# Nanobody variants against a metal-sulfur cluster biosynthetic enzyme

The target is a metal-sulfur cluster biosynthetic enzyme from Pseudomonadota.

Target sequence: MTTAPEPTGRGTLADSVRDSLRAVIDPELGENVVDLGLIYFVAVDDRSTAHVVMTTTTRGCPAVGYLKDGVERAACAVPGVAAAEVAVTYDPPWSPDMMSGPSGQRRPPAKPRFWRPW

Starting nanobody, numbered sequentially along the chain: EVQLVESGGGLVKPGGSLRLSCAASGRTSGIYIMAWFRQAPGKEREFVSAIARGVPPLYADSVKGRFTISRDNAKNSLYLQMNSLRAEDTAVYYCAAARGGGRTLLEDELDYWGQGTLVTVSS

Co-folded model of the target and the binder:
């Protein structure tokens, strides 16, 4: 009998990485990148490399390099993380609706009006 | 609700190849990211690969150069081509997906998971 894996519910290295990214402040809005909804995905692989997908509030933001470097440094500062790979996407485009409460609070998924199927 | 069904697992010798498929059905609009994870006996589930729009595919360092993730939007399907397989790739492989929604998605927070397909790499 095989079932889908359950989420662990434990603090994971990926969760520690997400927490560390709150130190990275968007200079345009003065808030951390996690609470602004600029971090779309975080994973840590079996070689302890963190993989982060992020965006900026506008395409062509002059601070994108600063933010990307900051995210990389913050992830690498987490004990147990050996390296970080950070990619920037604008699909979906960021909107103010993506700002949410403190990390670690789960909310019902918002209806995805902006997303394309795959 | 979205259903994910993996297929393509099996027994293969070291150095061999397999192609895993993940068919998505149901309300698939708005799925932002799809990913493969694996779990070997006695180990925690671990990240293998992910695909999201607008970025190059993501790969765990241990599978880079050997595994290729892809998708077919017309068939709502995700694939994982696994080449140069090693004994340590033996695991149950899971397909996972999530809709975005204004929250940071951790690897454990993906909304939908398949039931898994077993890959055994053995002489």
């Amino acid at each position: 009998m095989t079932t889908a894996p359950e989420p662990t519910g434990r603090g994971t290295l990926a969760d520690s990485v997400r927490d560390s990214l709150r130190a990275v402040i968007d200079p345009e809005l003065g808030e951390n990148v996690v609470d602004l909804g600029l971090i779309y995905f975080v994973a840590v692989d079996d070689r302890s490399t963190a993989h982060v997908v992020m965006t900026t509030t506008t395409r062509g933001c002059p601070a994108v390099g600063y933010l990307k470097d900051g995210v990389e440094r913050a992830a690498c500062a987490v004990p147990g993380v050996a390296a970080a790979e950070v990619a920037v996407t604008y699909d979906p485009p960021w909107s103010p609706d993506m700002m949410s409460g403190p990390s670690g609070q789960r909310r019902p998924p918002a209806k995805p009006r902006f997303w394309r199927p795959w | 609700e979205v259903q994910l069904v993996e297929s393509g697992g099996g027994l293969v010798k070291p150095g061999g190849s397999l192609r895993l498929s993940c068919a998505a059905s149901g309300r698939t609009s708005g799925i932002y990211i799809m990913a493969w994870f694996r779990q070997a006996p006695g180990k925690e589930r671990e990240f293998v690969s992910a695909i999201a729009r607008g970025v190059p595919p993501l790969y765990a360092d241990s599978v880079k150069g050997r595994f290729t993730i892809s998708r077919d939007n017309a068939k709502n399907s995700l694939y994982l081509q696994m080449n140069s397989l090693r004994a340590e790739d033996t695991a149950v492989y899971y397909c996972a997906a999530a809709r975005g929604g204004g929250r940071t998605l951790l690897e454990d927070e993906l909304d939908y998971w398949g039931q898994g397909t077993l890959v055994t790499v053995s002489s």

All structures and binding outcomes here are computed predictions, not measurements.

(1) The first mutant carries p.Ile33Phe in CDR1, where isoleucine rests against target Phe41. The predicted call is essentially no change in binding relative to the template, meaning the best design so far, here the starting nanobody. Phenylalanine keeps the contact, while binder Glu107 loses its hold on the target. The ring appears to offer no net advantage and is not retained.

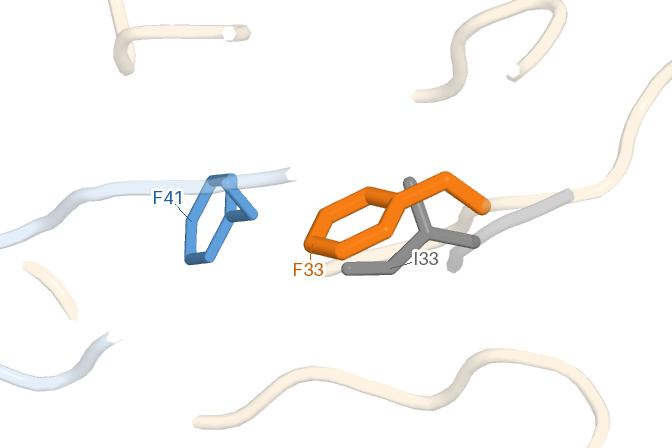
Close-up of p.Ile33Phe with target Phe41, showing the old side chain in gray, the new one in orange and the target in blue. Here and below, any dashes link polar atoms that lie close in one sampled model; some don't hold up in repeat predictions, and the text doesn't count them.

(2) The mutation p.Arg99Val replaces a CDR3 arginine that has no stable target contact. Our calculations predict roughly unchanged binding. Valine also fails to engage the target, which probably explains why the charge is dispensable. The template stays the same.

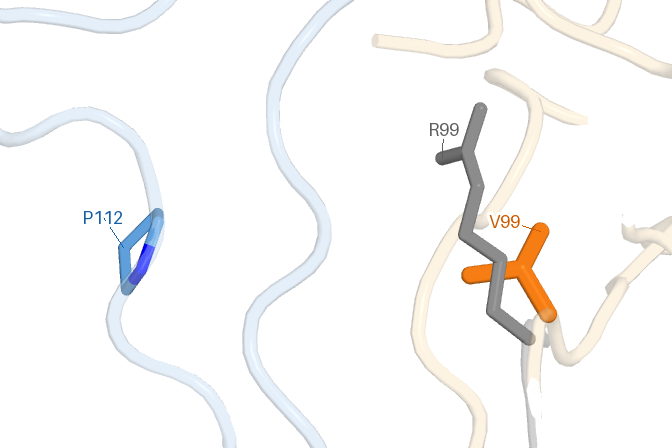
Close-up of p.Arg99Val with target Pro112.

(3) In CDR2, p.Ala50Trp enlarges a residue that only grazes target Phe41. Upon this mutation, the complex is expected to form less readily. Tryptophan reaches target Phe41 and Val53, but binder Ile33, Phe47 and Leu58 all lose contact with Phe41. The bulky indole seems to displace existing packing, and alanine is kept.

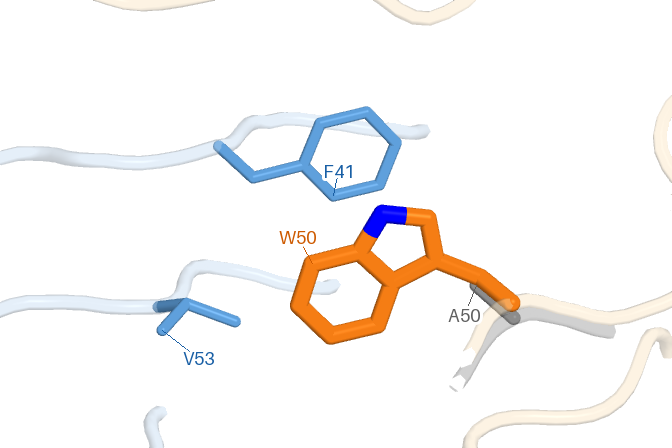
Close-up of p.Ala50Trp with target Phe41 and Val53.

(4) The mutant p.Ile33Asn/p.Arg103Ser changes the isoleucine on target Phe41 and a CDR3 arginine that brushes target Ile39 and Tyr40. With both installed, the nanobody is predicted to be a far inferior binder, and the pair is dropped. No reliable bound arrangement emerges. A polar asparagine may suit the aromatic surface poorly, but neither mutation can be blamed individually.

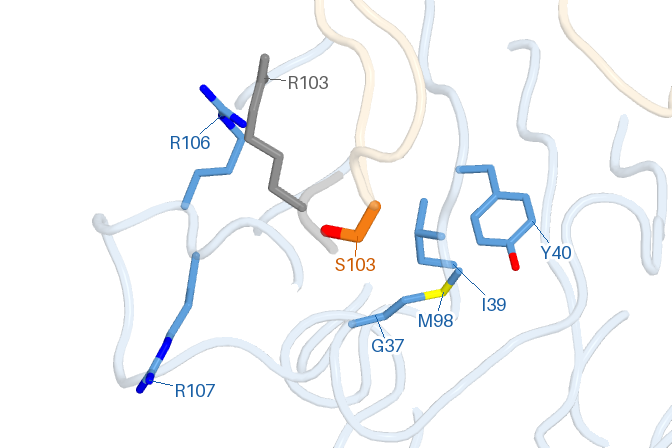
Close-up of p.Arg103Ser with target residues including Ile39 and Tyr40.

(5) In CDR3, p.Gly101Ile/p.Gly102Phe adds side chains to two glycines. Binder Gly101 has no lasting contact, and the Gly102 backbone hydrogen-bonds to target Ser100. The mutant's modelled affinity comes out ahead of the template's. Ile101 packs against target Tyr40 and Pro92, while Phe102 trades the hydrogen bond for contact with target Pro109. Added hydrophobic burial probably helps, though each residue's share is unknown. This mutant becomes the template.

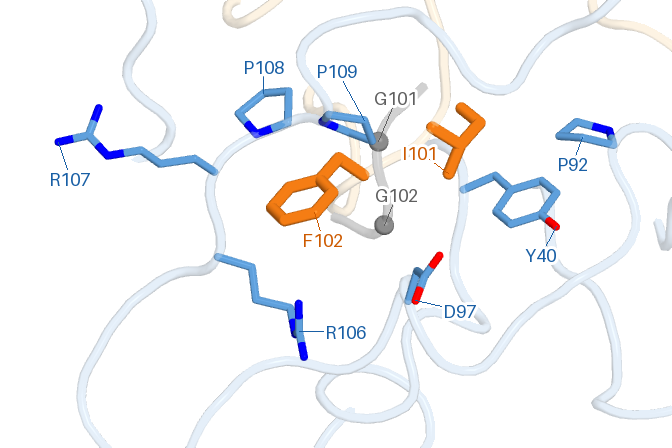
Close-up of p.Gly101Ile/p.Gly102Phe with target residues including Tyr40, Pro92 and Pro109.

(6) The mutant p.Gly30Tyr/p.Leu106Tyr alters a CDR1 glycine that skims target Phe114 and Pro117, and a CDR3 leucine lying against target Val42 and helix residues Ala14, Asp15 and Arg18. The predicted call is greatly reduced binding. Both tyrosines make only glancing contacts, and binder Glu107 loses its backbone hydrogen bond with target Val42. Tyrosine may be too large for the leucine's site, although its effect is not isolated. Neither mutation is kept.

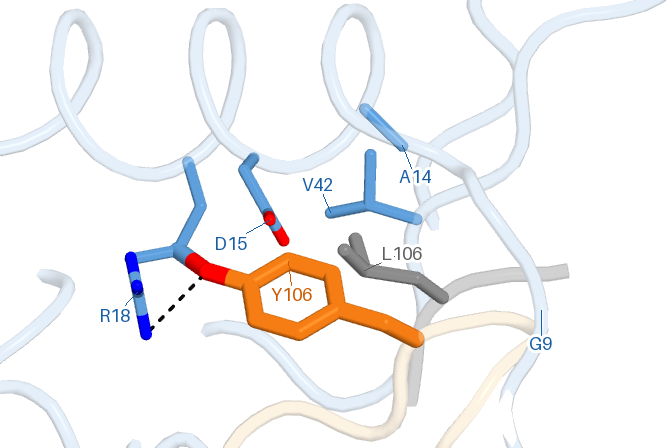
Close-up of p.Leu106Tyr with target Gly9, Ala14, Asp15, Arg18 and Val42.

(7) In CDR2, p.Val55Leu lengthens a side chain that sits on target strand residues Ala87 and Thr89. Our calculations predict weaker binding. Leucine exchanges target Ala87 for Val53, and the backbone of binder Arg53 loses its hydrogen bond to target Thr89. The longer side chain may nudge the loop off the strand, a cost that new contacts elsewhere apparently do not repay. Valine stays.

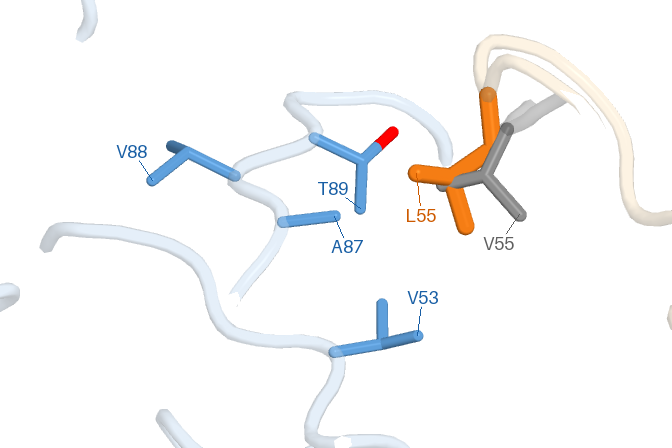
Close-up of p.Val55Leu with target Val53, Ala87, Val88 and Thr89.

(8) The mutant p.Thr104Glu/p.Asp108Pro changes two CDR3 residues. Thr104 touches target Arg18 and Ile39 and hydrogen-bonds to the Ile39 backbone, while Asp108 just reaches target Thr8. Upon these mutations, the complex is predicted to form less readily. The nanobody shifts, Glu104 finds no stable partner, and binder Leu105 loses its backbone pairing with target Tyr40 and Val42. Either the lost hydroxyl or the rigid proline could disturb that pairing. Both mutations are discarded.

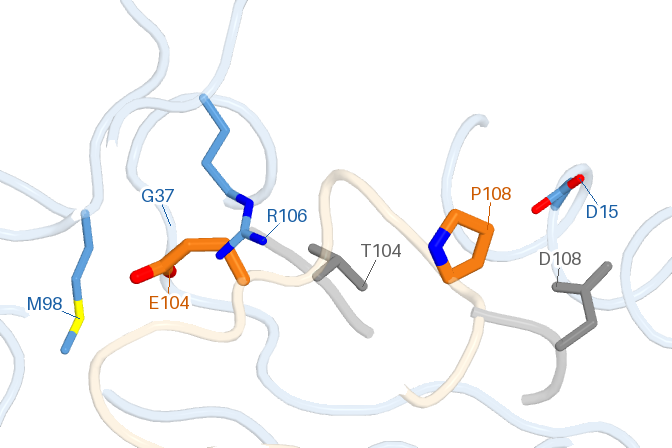
Close-up of p.Thr104Glu/p.Asp108Pro with target Asp15, Gly37, Met98 and Arg106, the old binder overlaid on the new pose.

(9) In CDR2, p.Ala52Arg replaces an alanine in marginal contact with target Trp118. With arginine installed, the nanobody is expected to be a much poorer binder. Arg52 meets target Tyr40 and Val53 and hydrogen-bonds to the Asp91 backbone, but the nanobody moves and its Ile101 leaves target Tyr40. A long, charged side chain probably fits this largely hydrophobic patch badly. The template is unchanged.

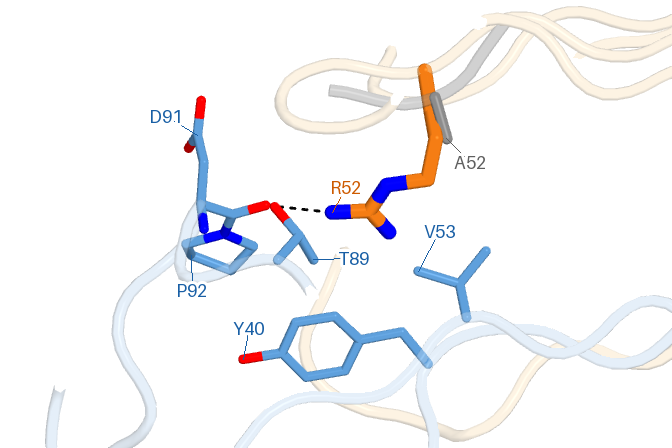
Close-up of p.Ala52Arg with target Tyr40, Val53, Thr89, Asp91 and Pro92, the old binder overlaid on the new pose.

(10) The mutant p.Arg53Val/p.Glu107Phe spans CDR2 and CDR3. Arg53 forms a salt bridge with target Asp91, touches target Trp118 and hydrogen-bonds through its backbone to target Thr89. Glu107 pairs with the backbone of target Val42 and contacts Ala43. Predicted affinity comes out far behind the template's. Val53 keeps only faint contacts, whereas Phe107 retains the pairing and spreads over target Arg10, Gly11, Ala14, Phe41 and Ala43. The lost salt bridge plausibly contributes, and the pair is rejected.

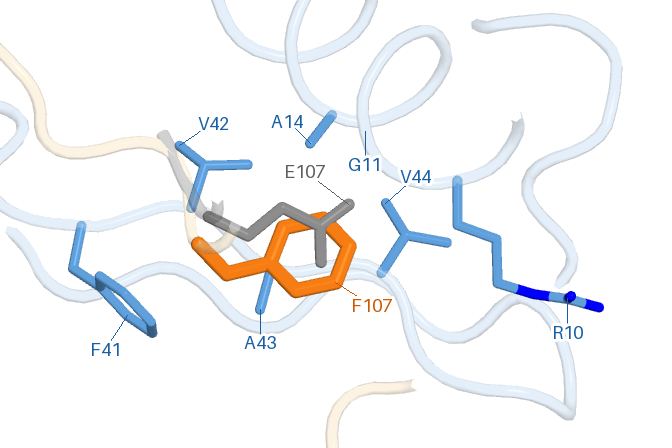
Close-up of p.Glu107Phe with target Arg10, Gly11, Ala14 and Phe41 to Val44.

(11) The mutant p.Tyr32Leu/p.Leu106Val shrinks a CDR1 tyrosine lying on target Tyr40 and Pro92, and the CDR3 leucine that spans the target helix and Val42. The predicted call is reduced binding. Leu32 keeps target Pro92 but loses Tyr40, and Val106 keeps the helix but no longer reaches target Val42. Either loss of packing could be responsible, and neither mutation is carried forward.

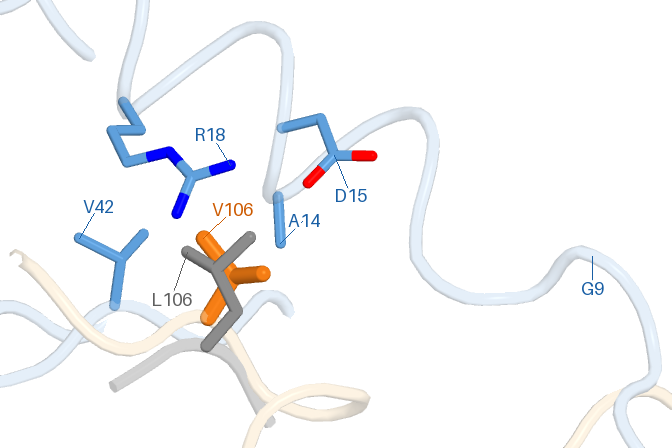
Close-up of p.Leu106Val with target Gly9, Ala14, Asp15, Arg18 and Val42.

(12) On its own, p.Arg53Val removes the CDR2 arginine that engages target Thr89, Asp91 and Trp118. Our calculations predict weakened binding, so arginine stays. Valine touches target Asp91 and Pro117 but makes neither the salt bridge nor the hydrogen bond, which likely accounts for some of the decline. Binder Glu107 also loses its backbone pairing. The drop is smaller than in mutant 10, suggesting that Phe107 adds harm there despite its broad packing.

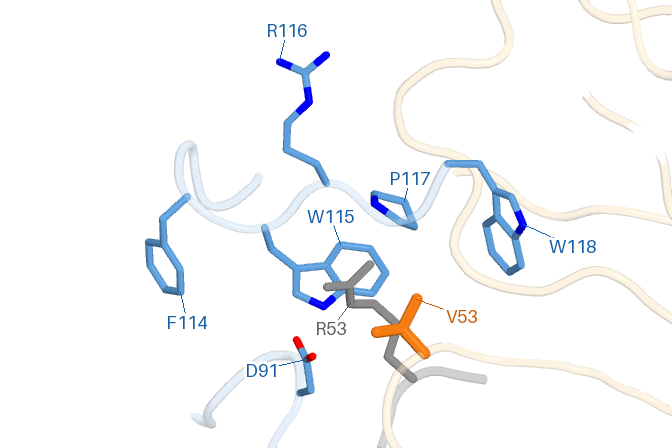
Close-up of p.Arg53Val with target Asp91 and Phe114 to Trp118.

(13) In CDR3, p.Glu107Gln neutralizes the glutamate that pairs with target Val42 and rests on Ala43. Upon this mutation, the complex is expected to form more readily. Glutamine keeps both contacts, hydrogen-bonds to the backbone of target Val44 and settles against target Arg10, Gly11 and Ala14. A neutral amide is probably easier to bury here than a carboxylate. This mutant becomes the template.

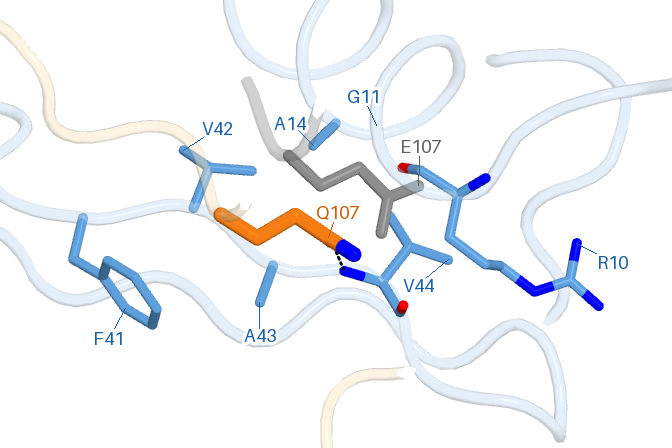
Close-up of p.Glu107Gln with target Arg10, Gly11, Ala14 and Phe41 to Val44.

(14) The CDR3 mutant p.Arg99Trp/p.Phe102Gly replaces the unengaged Arg99 and restores glycine at Phe102, which in this template lightly touches target Gln105, Arg106 and Arg107. With both installed, the nanobody is predicted to be a far inferior binder. It docks differently, with Trp99 on target Pro108 and Lys111, and the Gly102 backbone bonded to target Arg18, Ile39 and Tyr40. New bulk, regained flexibility or both may reshape the loop. The pair is dropped.

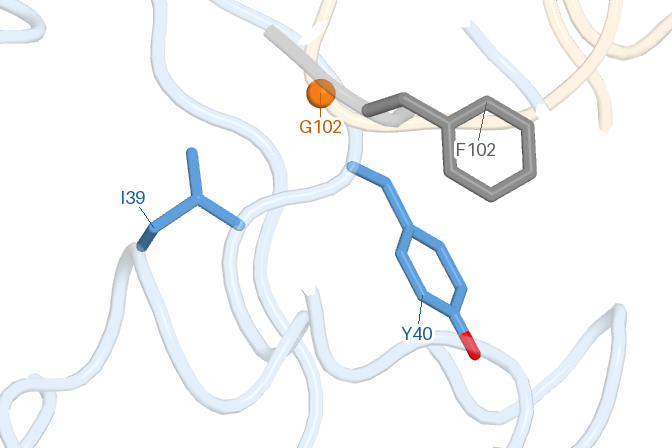
Close-up of p.Phe102Gly with target Ile39 and Tyr40, the old binder overlaid on the new pose.

(15) In CDR2, p.Ala52Leu extends an alanine that has no persistent contact in this template. The mutant's computed affinity comes out ahead. Leucine lies on target Phe41 and Val53, binder Leu58 gains contact with that valine, and binder Tyr32 hydrogen-bonds to the backbone of target Asp91. Unlike arginine, a medium-sized nonpolar side chain appears to fill this space comfortably. This mutant becomes the template.

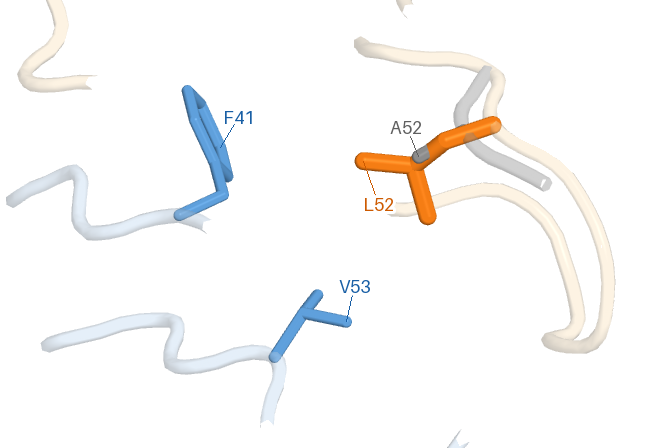
Close-up of p.Ala52Leu with target Phe41 and Val53, the old binder overlaid on the new pose.

(16) The mutation p.Gly100Leu changes a CDR3 glycine that grazes target Trp115. The predicted call is about the same binding. Leucine reaches target Pro92, while binder Ile101 loses both Pro92 and Tyr40. One hydrophobic side chain seems simply to take over from its neighbor, and glycine is retained.

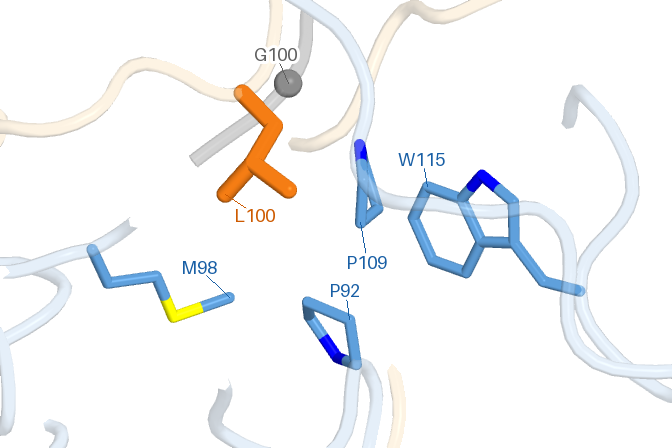
Close-up of p.Gly100Leu with target Pro92, Met98, Pro109 and Trp115.

(17) The mutation p.Gln107Glu returns a charge to the CDR3 residue that touches target Gly11 and Ala43 and hydrogen-bonds to the Val42 and Val44 backbone. Our calculations predict weaker binding. Glutamate keeps these contacts and adds others, so its own contacts do not explain the result. The cost of burying a charge may matter, as may the hydrogen bonds lost between binder Asp108 and target Thr8. Glutamine stays.

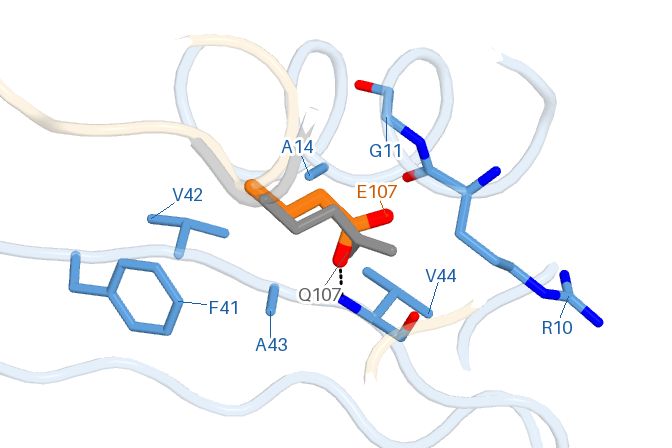
Close-up of p.Gln107Glu with target Arg10, Gly11, Ala14 and Phe41 to Val44.

The best design overall is mutant 15, which carries p.Ala52Leu/p.Gly101Ile/p.Gly102Phe/p.Glu107Gln. Its interface is modelled with confidence, and it is predicted to bind far better than the starting nanobody.

Final sequence: EVQLVESGGGLVKPGGSLRLSCAASGRTSGIYIMAWFRQAPGKEREFVSAILRGVPPLYADSVKGRFTISRDNAKNSLYLQMNSLRAEDTAVYYCAAARGIFRTLLQDELDYWGQGTLVTVSS

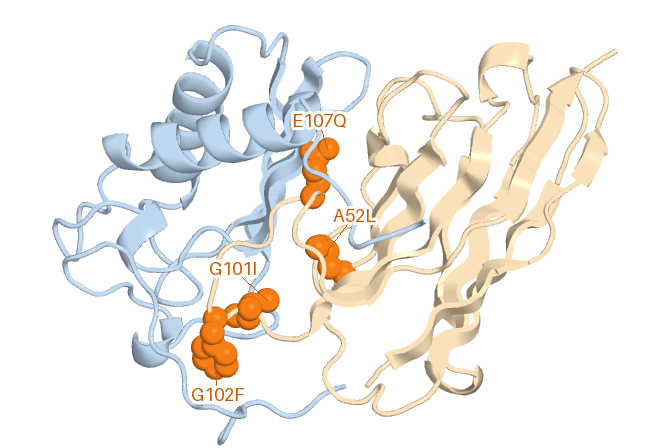
The whole final complex, with the target in pale blue, the binder in pale orange and side chains that differ from the start as orange spheres.

The predictions favor a binder that covers target Phe41 and Val53 with well-fitted nonpolar side chains, here Ile33, Phe47, Leu52 and Leu58, while position 50 stays small. They also favor Tyr32 beside target Pro92, and the hydrophobic pair Ile101 and Phe102 against target Tyr40, Met98 and nearby loops. Along target residues 39 to 44, the preferred CDR3 has the hydroxyl of Thr104, backbone pairing through Leu105 and Gln107, leucine at 106 and a neutral amide at 107. In CDR2, it is preferable to keep a positive Arg53 opposite target Asp91 and a compact Val55.

The predictions disfavor tryptophan at binder position 50, arginine at 52, valine at 53, leucine at 55 and a negative charge at 107. Added contacts do not by themselves improve predicted binding, particularly when the new side chain displaces a neighbor that already packs well.